# Substitutions in a minibinder against a GPW/gp25 family protein

A tyrosine, with its broad ring and hydrogen-bonding hydroxyl, stands out on a surface of helix and strand in the target, a GPW/gp25 family protein from Oceanospirillales. All structures and binding outcomes described here are computed, and none comes from an experiment.

Target sequence: MSESIDIHTGQPLNREQRIVQNIQVILTTPLQSMVMRREVGSRLNELIDNPVNAAWLTDVYAEAAAAIARWEPDFIVDSFQPVSLTPGNVIINIIGKDAQTGQPLTLSEITLNK

Starting 65-residue binder: PPLFYYILAIVTVIIDFPGNPEIVREGKRMLREAVREIKENPEELAGISREQYEYLMRRVREVLQ

Predicted complex (target, then binder):
Amino acid sequence: MSESIDIHTGQPLNREQRIVQNIQVILTTPLQSMVMRREVGSRLNELIDNPVNAAWLTDVYAEAAAAIARWEPDFIVDSFQPVSLTPGNVIINIIGKDAQTGQPLTLSEITLNK
Amino acid sequence: PPLFYYILAIVTVIIDFPGNPEIVREGKRMLREAVREIKENPEELAGISREQYEYLMRRVREVLQ
Repeated sequence: MSESIDIHTGQPLNREQRIVQNIQVILTTPLQSMVMRREVGSRLNELIDNPVNAAWLTDVYAEAAAAIARWEPDFIVDSFQPVSLTPGNVIINIIGKDAQTGQPLTLSEITLNK
Repeated sequence: PPLFYYILAIVTVIIDFPGNPEIVREGKRMLREAVREIKENPEELAGISREQYEYLMRRVREVLQ
């Protein structure tokens, strides 16, 4: 059996901490890789300077939910909440549950683009 | 299937920004278009259960009414 280890401290992780760390990795890596077209950058400039665009938010939420469902099946996504939508920095809460225990689990202040 | 998550994401955007009329209006437009796509091309939701489909359409109706 292998243990998951906190990548910063080297300490063992409990199950919830493991899920959080995995989702942070999934979202920071797949989200940057999920930029589908070169033109997405120009829409991001509009979103960063002005109220958030519905189409862009939809694409971000949809890709995040799909990536979590594929790569971290122990966490079931219910919804997202925006925390900060500033230039170059998108932070959200992810509301869901542990798929094995059914317990509610909210992932706070997850950064999508760093 | 990608369309399933896309529709739920639109619903989430509409709910999350109730005080932003531009986001809500555009979100509802996108949602109505996605629902029309399902009716014209139901194979785009192939692979979901009947329960998942009923859940999806219930969430859509809650937002669009």

The tyrosine is target Y61. Each mutant places substitutions in the binder and is compared with the running best, initially the starting design.

## 1. D16L and I23S

The D16L/I23S mutant shows a loss in predicted affinity. The substitutions remove a charge from helix 1 and a hydrophobic side chain from helix 2. Neither design can be placed reliably on the target, so contacts offer no explanation, and the starting design stays.

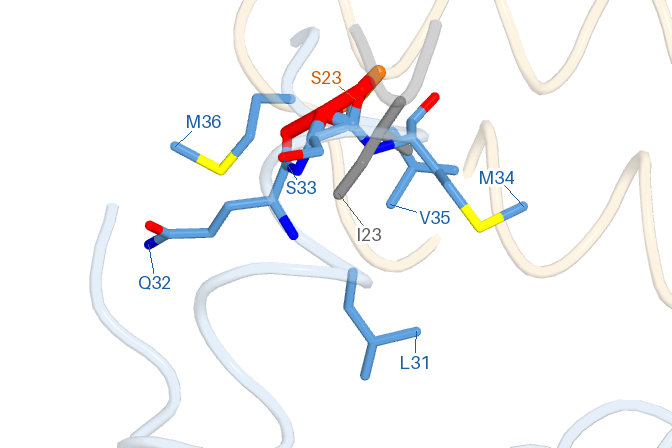
I23S near target L31 to M36, with the old binder laid onto the new pose; close-ups show the old side chain in gray, the new in orange and target residues in blue. Throughout, dashed lines are the polar contacts of just the one model drawn; the description keeps to bonds found in a majority of the models.

## 2. I38L

I38L is predicted to give a far better binder, and it becomes the running best. The complex now has a well-defined pose, although L38, in helix 2, makes no lasting contact with the target. Leucine generally suits helices better than β-branched isoleucine, so the benefit may come through the binder's own fold.

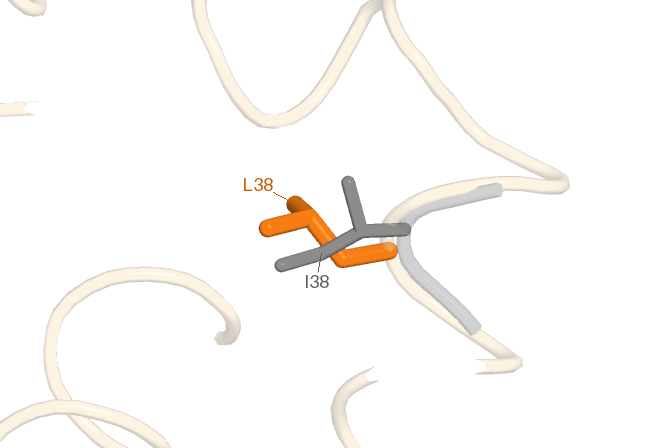
I38L, with the old binder laid onto the new pose and no target residue near enough to draw.

## 3. D16S, E26F and Q52E

With D16S, E26F and Q52E, predicted binding goes down sharply. In the running best, binder D16 hydrogen-bonds to target Y61 and lies against target P82, binder E26 rests on target A54, and binder Q52 grazes target I76. The mutant has no reliable pose and is dropped. Serine may be too short for the hydrogen bond, but the three effects cannot be separated.

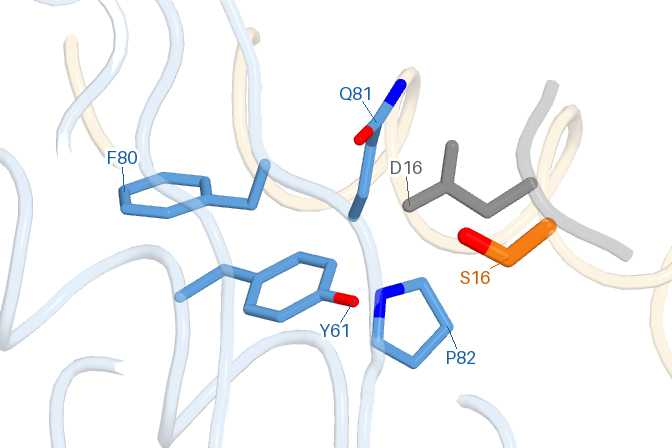
D16S near target Y61, F80, Q81 and P82, with the mutant laid onto the earlier pose.

## 4. M30E

For M30E, the computed result is a large loss relative to the running best. From helix 2, M30 covers target A54, A55 and T58, whereas the mutant finds no clear placement. A carboxylate is probably costly to bury against this small, uncharged patch, and methionine is retained.

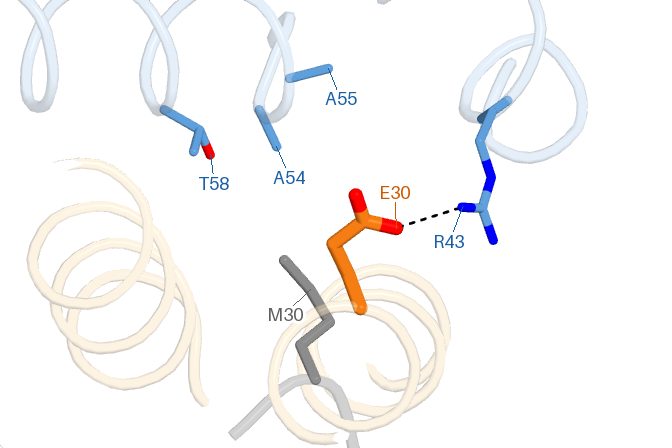
M30E with target R43, A54, A55 and T58.

## 5. Y5I

The binder with Y5I is predicted to be far weaker than the running best. Y5, in helix 1, lies across target A65, A66 and A69, whose small side chains leave a shallow surface suited to a ring. Isoleucine probably cannot span it. The pose becomes uncertain, and Y5 stays.

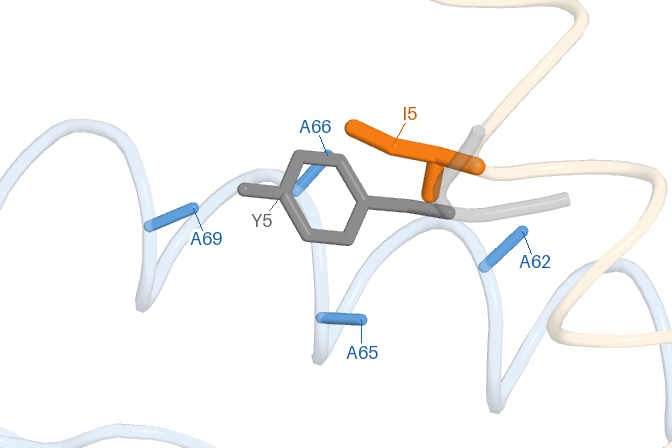
Y5I with target A62, A65, A66 and A69.

## 6. F17L

The expected effect of F17L is much weaker binding. F17, in the loop after helix 1, nestles against target L57, P82 and L85, and the mutant has no dependable pose. Leucine is also hydrophobic, which suggests that this patch needs the size or flat shape of the ring. F17 is kept.

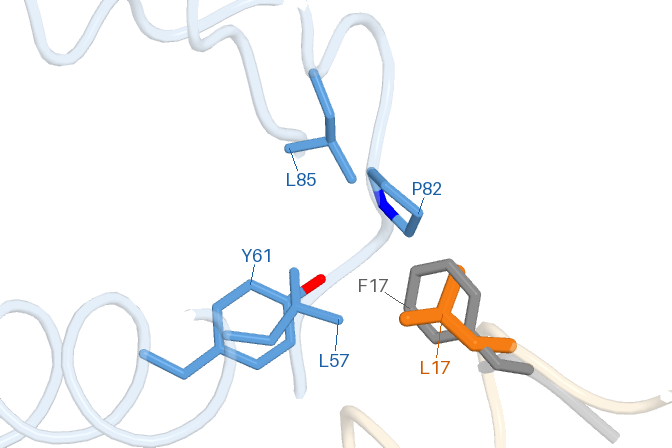
F17L near target L57, Y61, P82 and L85, with the mutant laid onto the earlier pose.

## 7. Y6R

Y6R brings a gain in predicted affinity and is carried forward. Both side chains lean from helix 1 onto target T58. Elsewhere, binder L8 picks up target F80, while binder M30 loses target T58. Arginine may complement the nearby acidic target D59, but no salt bridge is seen, and the contacts do not settle the cause.

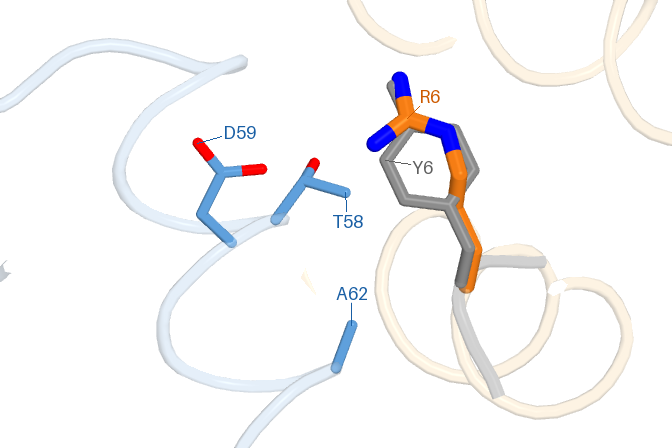
Y6R with target T58, D59 and A62.

## 8. T12M

T12M is predicted to give a worse binder and is set aside. T12, in helix 1, touches target Y61 and F80. Methionine keeps both and reaches target S79, but binder L8 loses its contact with target F80. The longer side chain may be gaining surface at its neighbor's expense in this background.

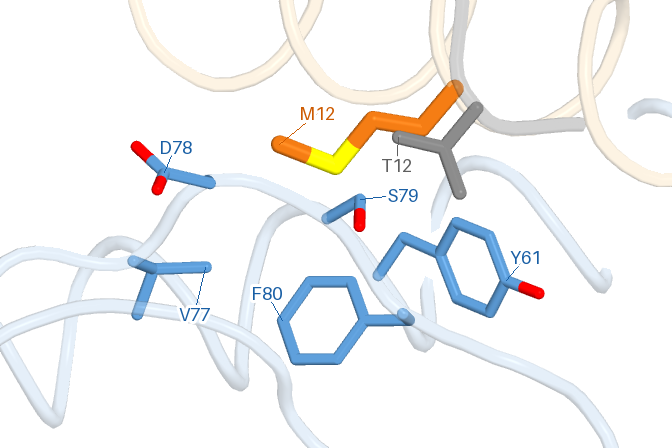
T12M with target Y61 and V77 to F80.

## 9. A9M

When A9M is made, modelled binding falls steeply. A9, in helix 1, fits against target T58, Y61 and A62, where the helices probably leave room for little more than a methyl group. Methionine gives no trustworthy pose, consistent with crowding, so alanine remains.

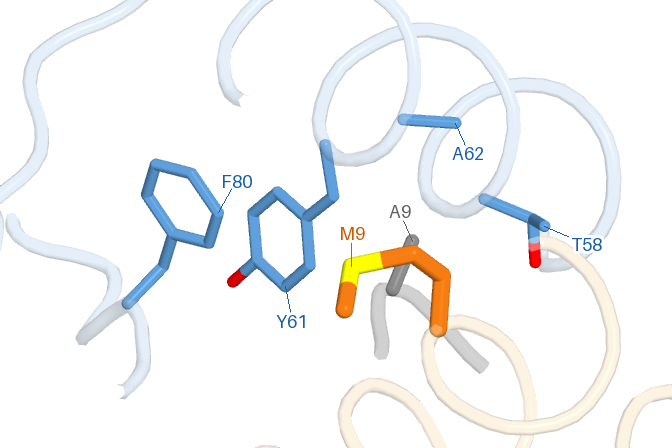
A9M with target T58, Y61, A62 and F80.

## 10. R6M

For R6M, the prediction is a large loss relative to the running best, which keeps R6. Arginine rests on target T58, whereas methionine only brushes target T58, D59 and A62. Binder I10 loses target T58, and binder F17 loses target P82 and L85. New contacts from binder V13 to target T58 and binder Y55 to target D78 apparently do not compensate. Removing the polar end group seems to shift the wider interface.

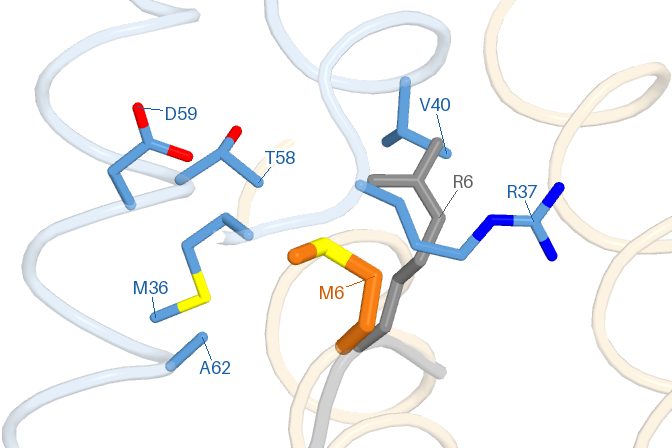
R6M near target M36, R37, V40, T58, D59 and A62, with the old binder laid onto the new pose.

## 11. P2A and Y55R

The binder with P2A and Y55R is predicted to be stronger than the running best and replaces it. In helix 3, Y55 only skims target D78, but R55 forms a salt bridge with it, and binder R59 gains a hydrogen bond to the same residue's backbone. Charge pairing is the likeliest explanation. Binder position 2 makes no persistent contact before or after, although an effect of P2A on helix 1 cannot be excluded.

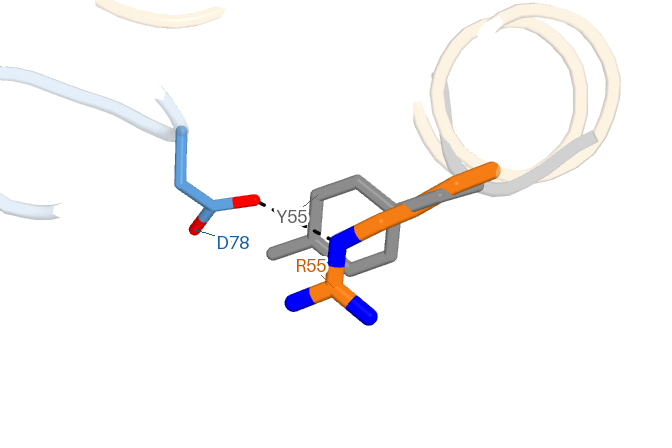
Y55R with target D78.

## 12. I10L and D16N

I10L with D16N is expected to make binding neither stronger nor weaker, and the pair is not adopted. Binder L10 meets target T58 as isoleucine does. Binder N16 preserves the contacts with target Y61 and P82 and adds a hydrogen bond to the target F80 backbone, plausibly because its amide can act as a donor. Either that bond adds little here or I10L offsets it.

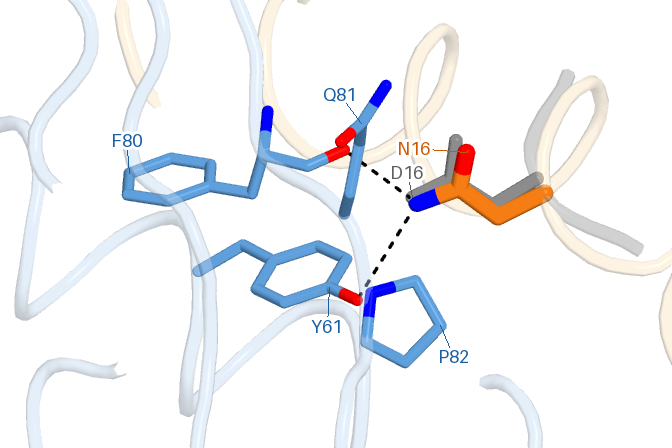
D16N with target Y61, F80, Q81 and P82.

## 13. T12M

T12M, now in the background containing A2 and R55, shows parity in predicted affinity. Threonine here already contacts target Y61, S79 and F80, so methionine finds no new partner, and the salt bridge from binder E51 to target K97 is lost. The contrast with mutant 8 suggests that the effect depends on context. The running best is unchanged.

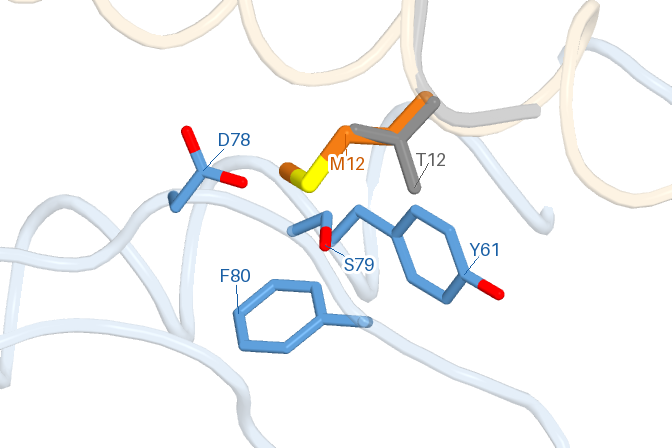
T12M with target Y61, D78, S79 and F80.

## 14. D16F and M30E

D16F with M30E is predicted to give a far worse binder and is discarded. Binder F16 still touches target P82 but cannot supply the hydrogen bond to target Y61, and binder E30 leaves target A54 and A55. Binder R6 and I10 lose target T58, and binder F17 loses target P82, while binder L8, V13 and I23 gain target D78, T58 and A54, respectively. M30E alone causes a large predicted loss in mutant 4, so the share due to D16F is unknown.

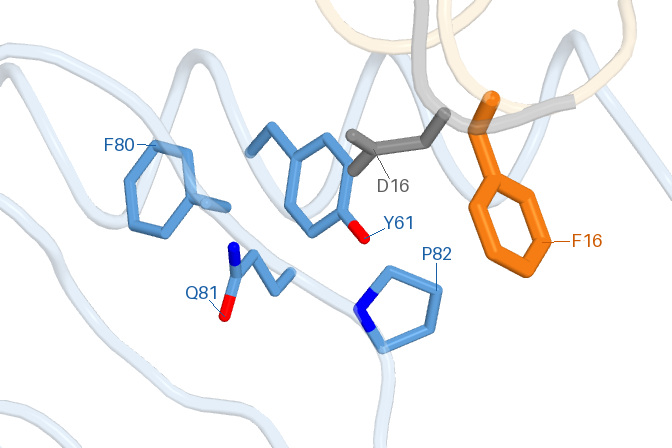
D16F with target Y61, F80, Q81 and P82.

## 15. D16W

With D16W, predicted binding goes down markedly. Aspartate fits beside target P82 and hydrogen-bonds to target Y61, whereas the mutant cannot be positioned with confidence. The indole is probably too bulky and cannot stand in for the carboxylate as an acceptor. The substitution is not kept.

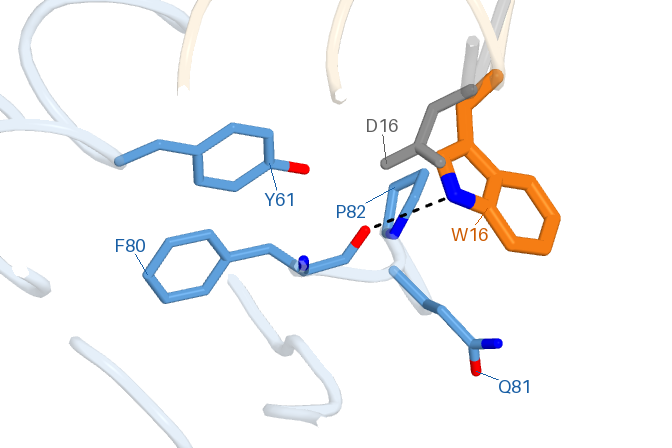
D16W with target Y61, F80, Q81 and P82.

## 16. T12M, D16N and E54R

For T12M, D16N and E54R together, the computed result is a gain over the running best, and all three are carried forward. Binder M12 lies against target Y61, S79 and F80, as threonine does. Binder N16 retains target Y61 and P82 and again adds the hydrogen bond to the target F80 backbone.

Position 54, in helix 3, has no stable target contact with either side chain, but the charge reversal may favor approach to the acidic target D78. Since T12M alone and D16N with I10L are neutral in this background, the gain could come from E54R or from the combination.

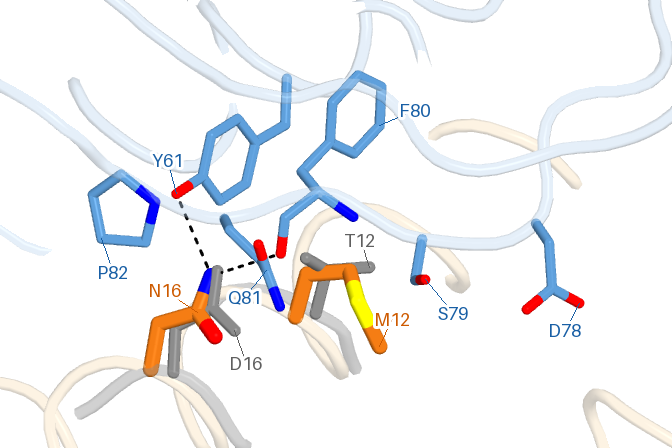
D16N and T12M with target Y61 and D78 to P82.

## 17. R6Q

The binder with R6Q is predicted to be comparable to the running best, so R6 stays. Glutamine trades arginine's packing against target T58 for light contact with target T58 and A62. A positive charge therefore seems dispensable. The poorer results with tyrosine and methionine suggest a preference for a flexible side chain with a polar tip.

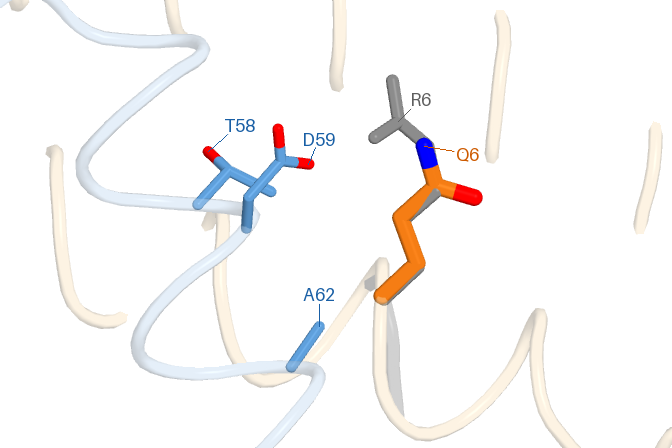
R6Q with target T58, D59 and A62.

## The best design and what the target favors

Mutant 16 is the best design overall, with a confidently modelled interface and far better predicted binding than the start. It carries P2A, Y6R, T12M, D16N, I38L, E54R and Y55R.

Final binder: PALFYRILAIVMVIINFPGNPEIVREGKRMLREAVRELKENPEELAGISREQYRRLMRRVREVLQ

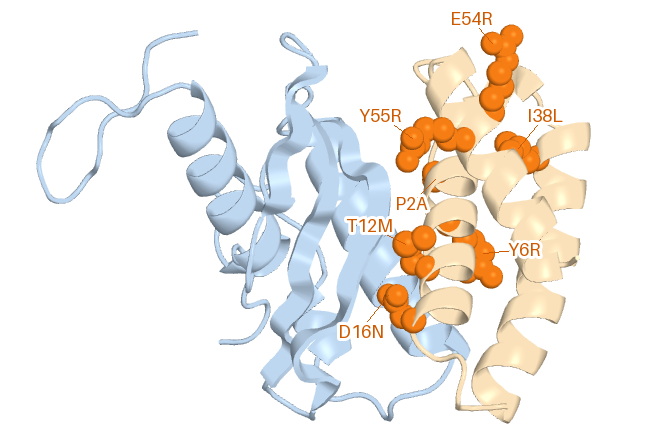
The final complex, with the target in pale blue, the binder in pale orange and side chains that differ from the start as orange spheres.

The predictions favor close packing of binder helix 1 around target Y61, using a small A9, nonpolar M12 and V13, and a compact hydrogen-bonding residue, asparagine or aspartate, at position 16. Aromatic rings flank this core, with binder Y5 on the target's alanine patch and binder F17 on target L57, P82 and L85. Binder R6 and I10 cover target T58, and the hydrophobic binder M30 covers target A54 and A55.

Along the target's strands, the models favor complementary charges from helix 3: binder R55 and R59 pair with target D78, and binder E51 with target K97. Away from the interface, they prefer leucine to isoleucine at binder position 38.

The binder substitutions they disfavor are those that add much bulk at position 9 or 16, swap the ring at 5 or 17 for a smaller aliphatic group, place an acid at 30, or remove the polar tip at 6.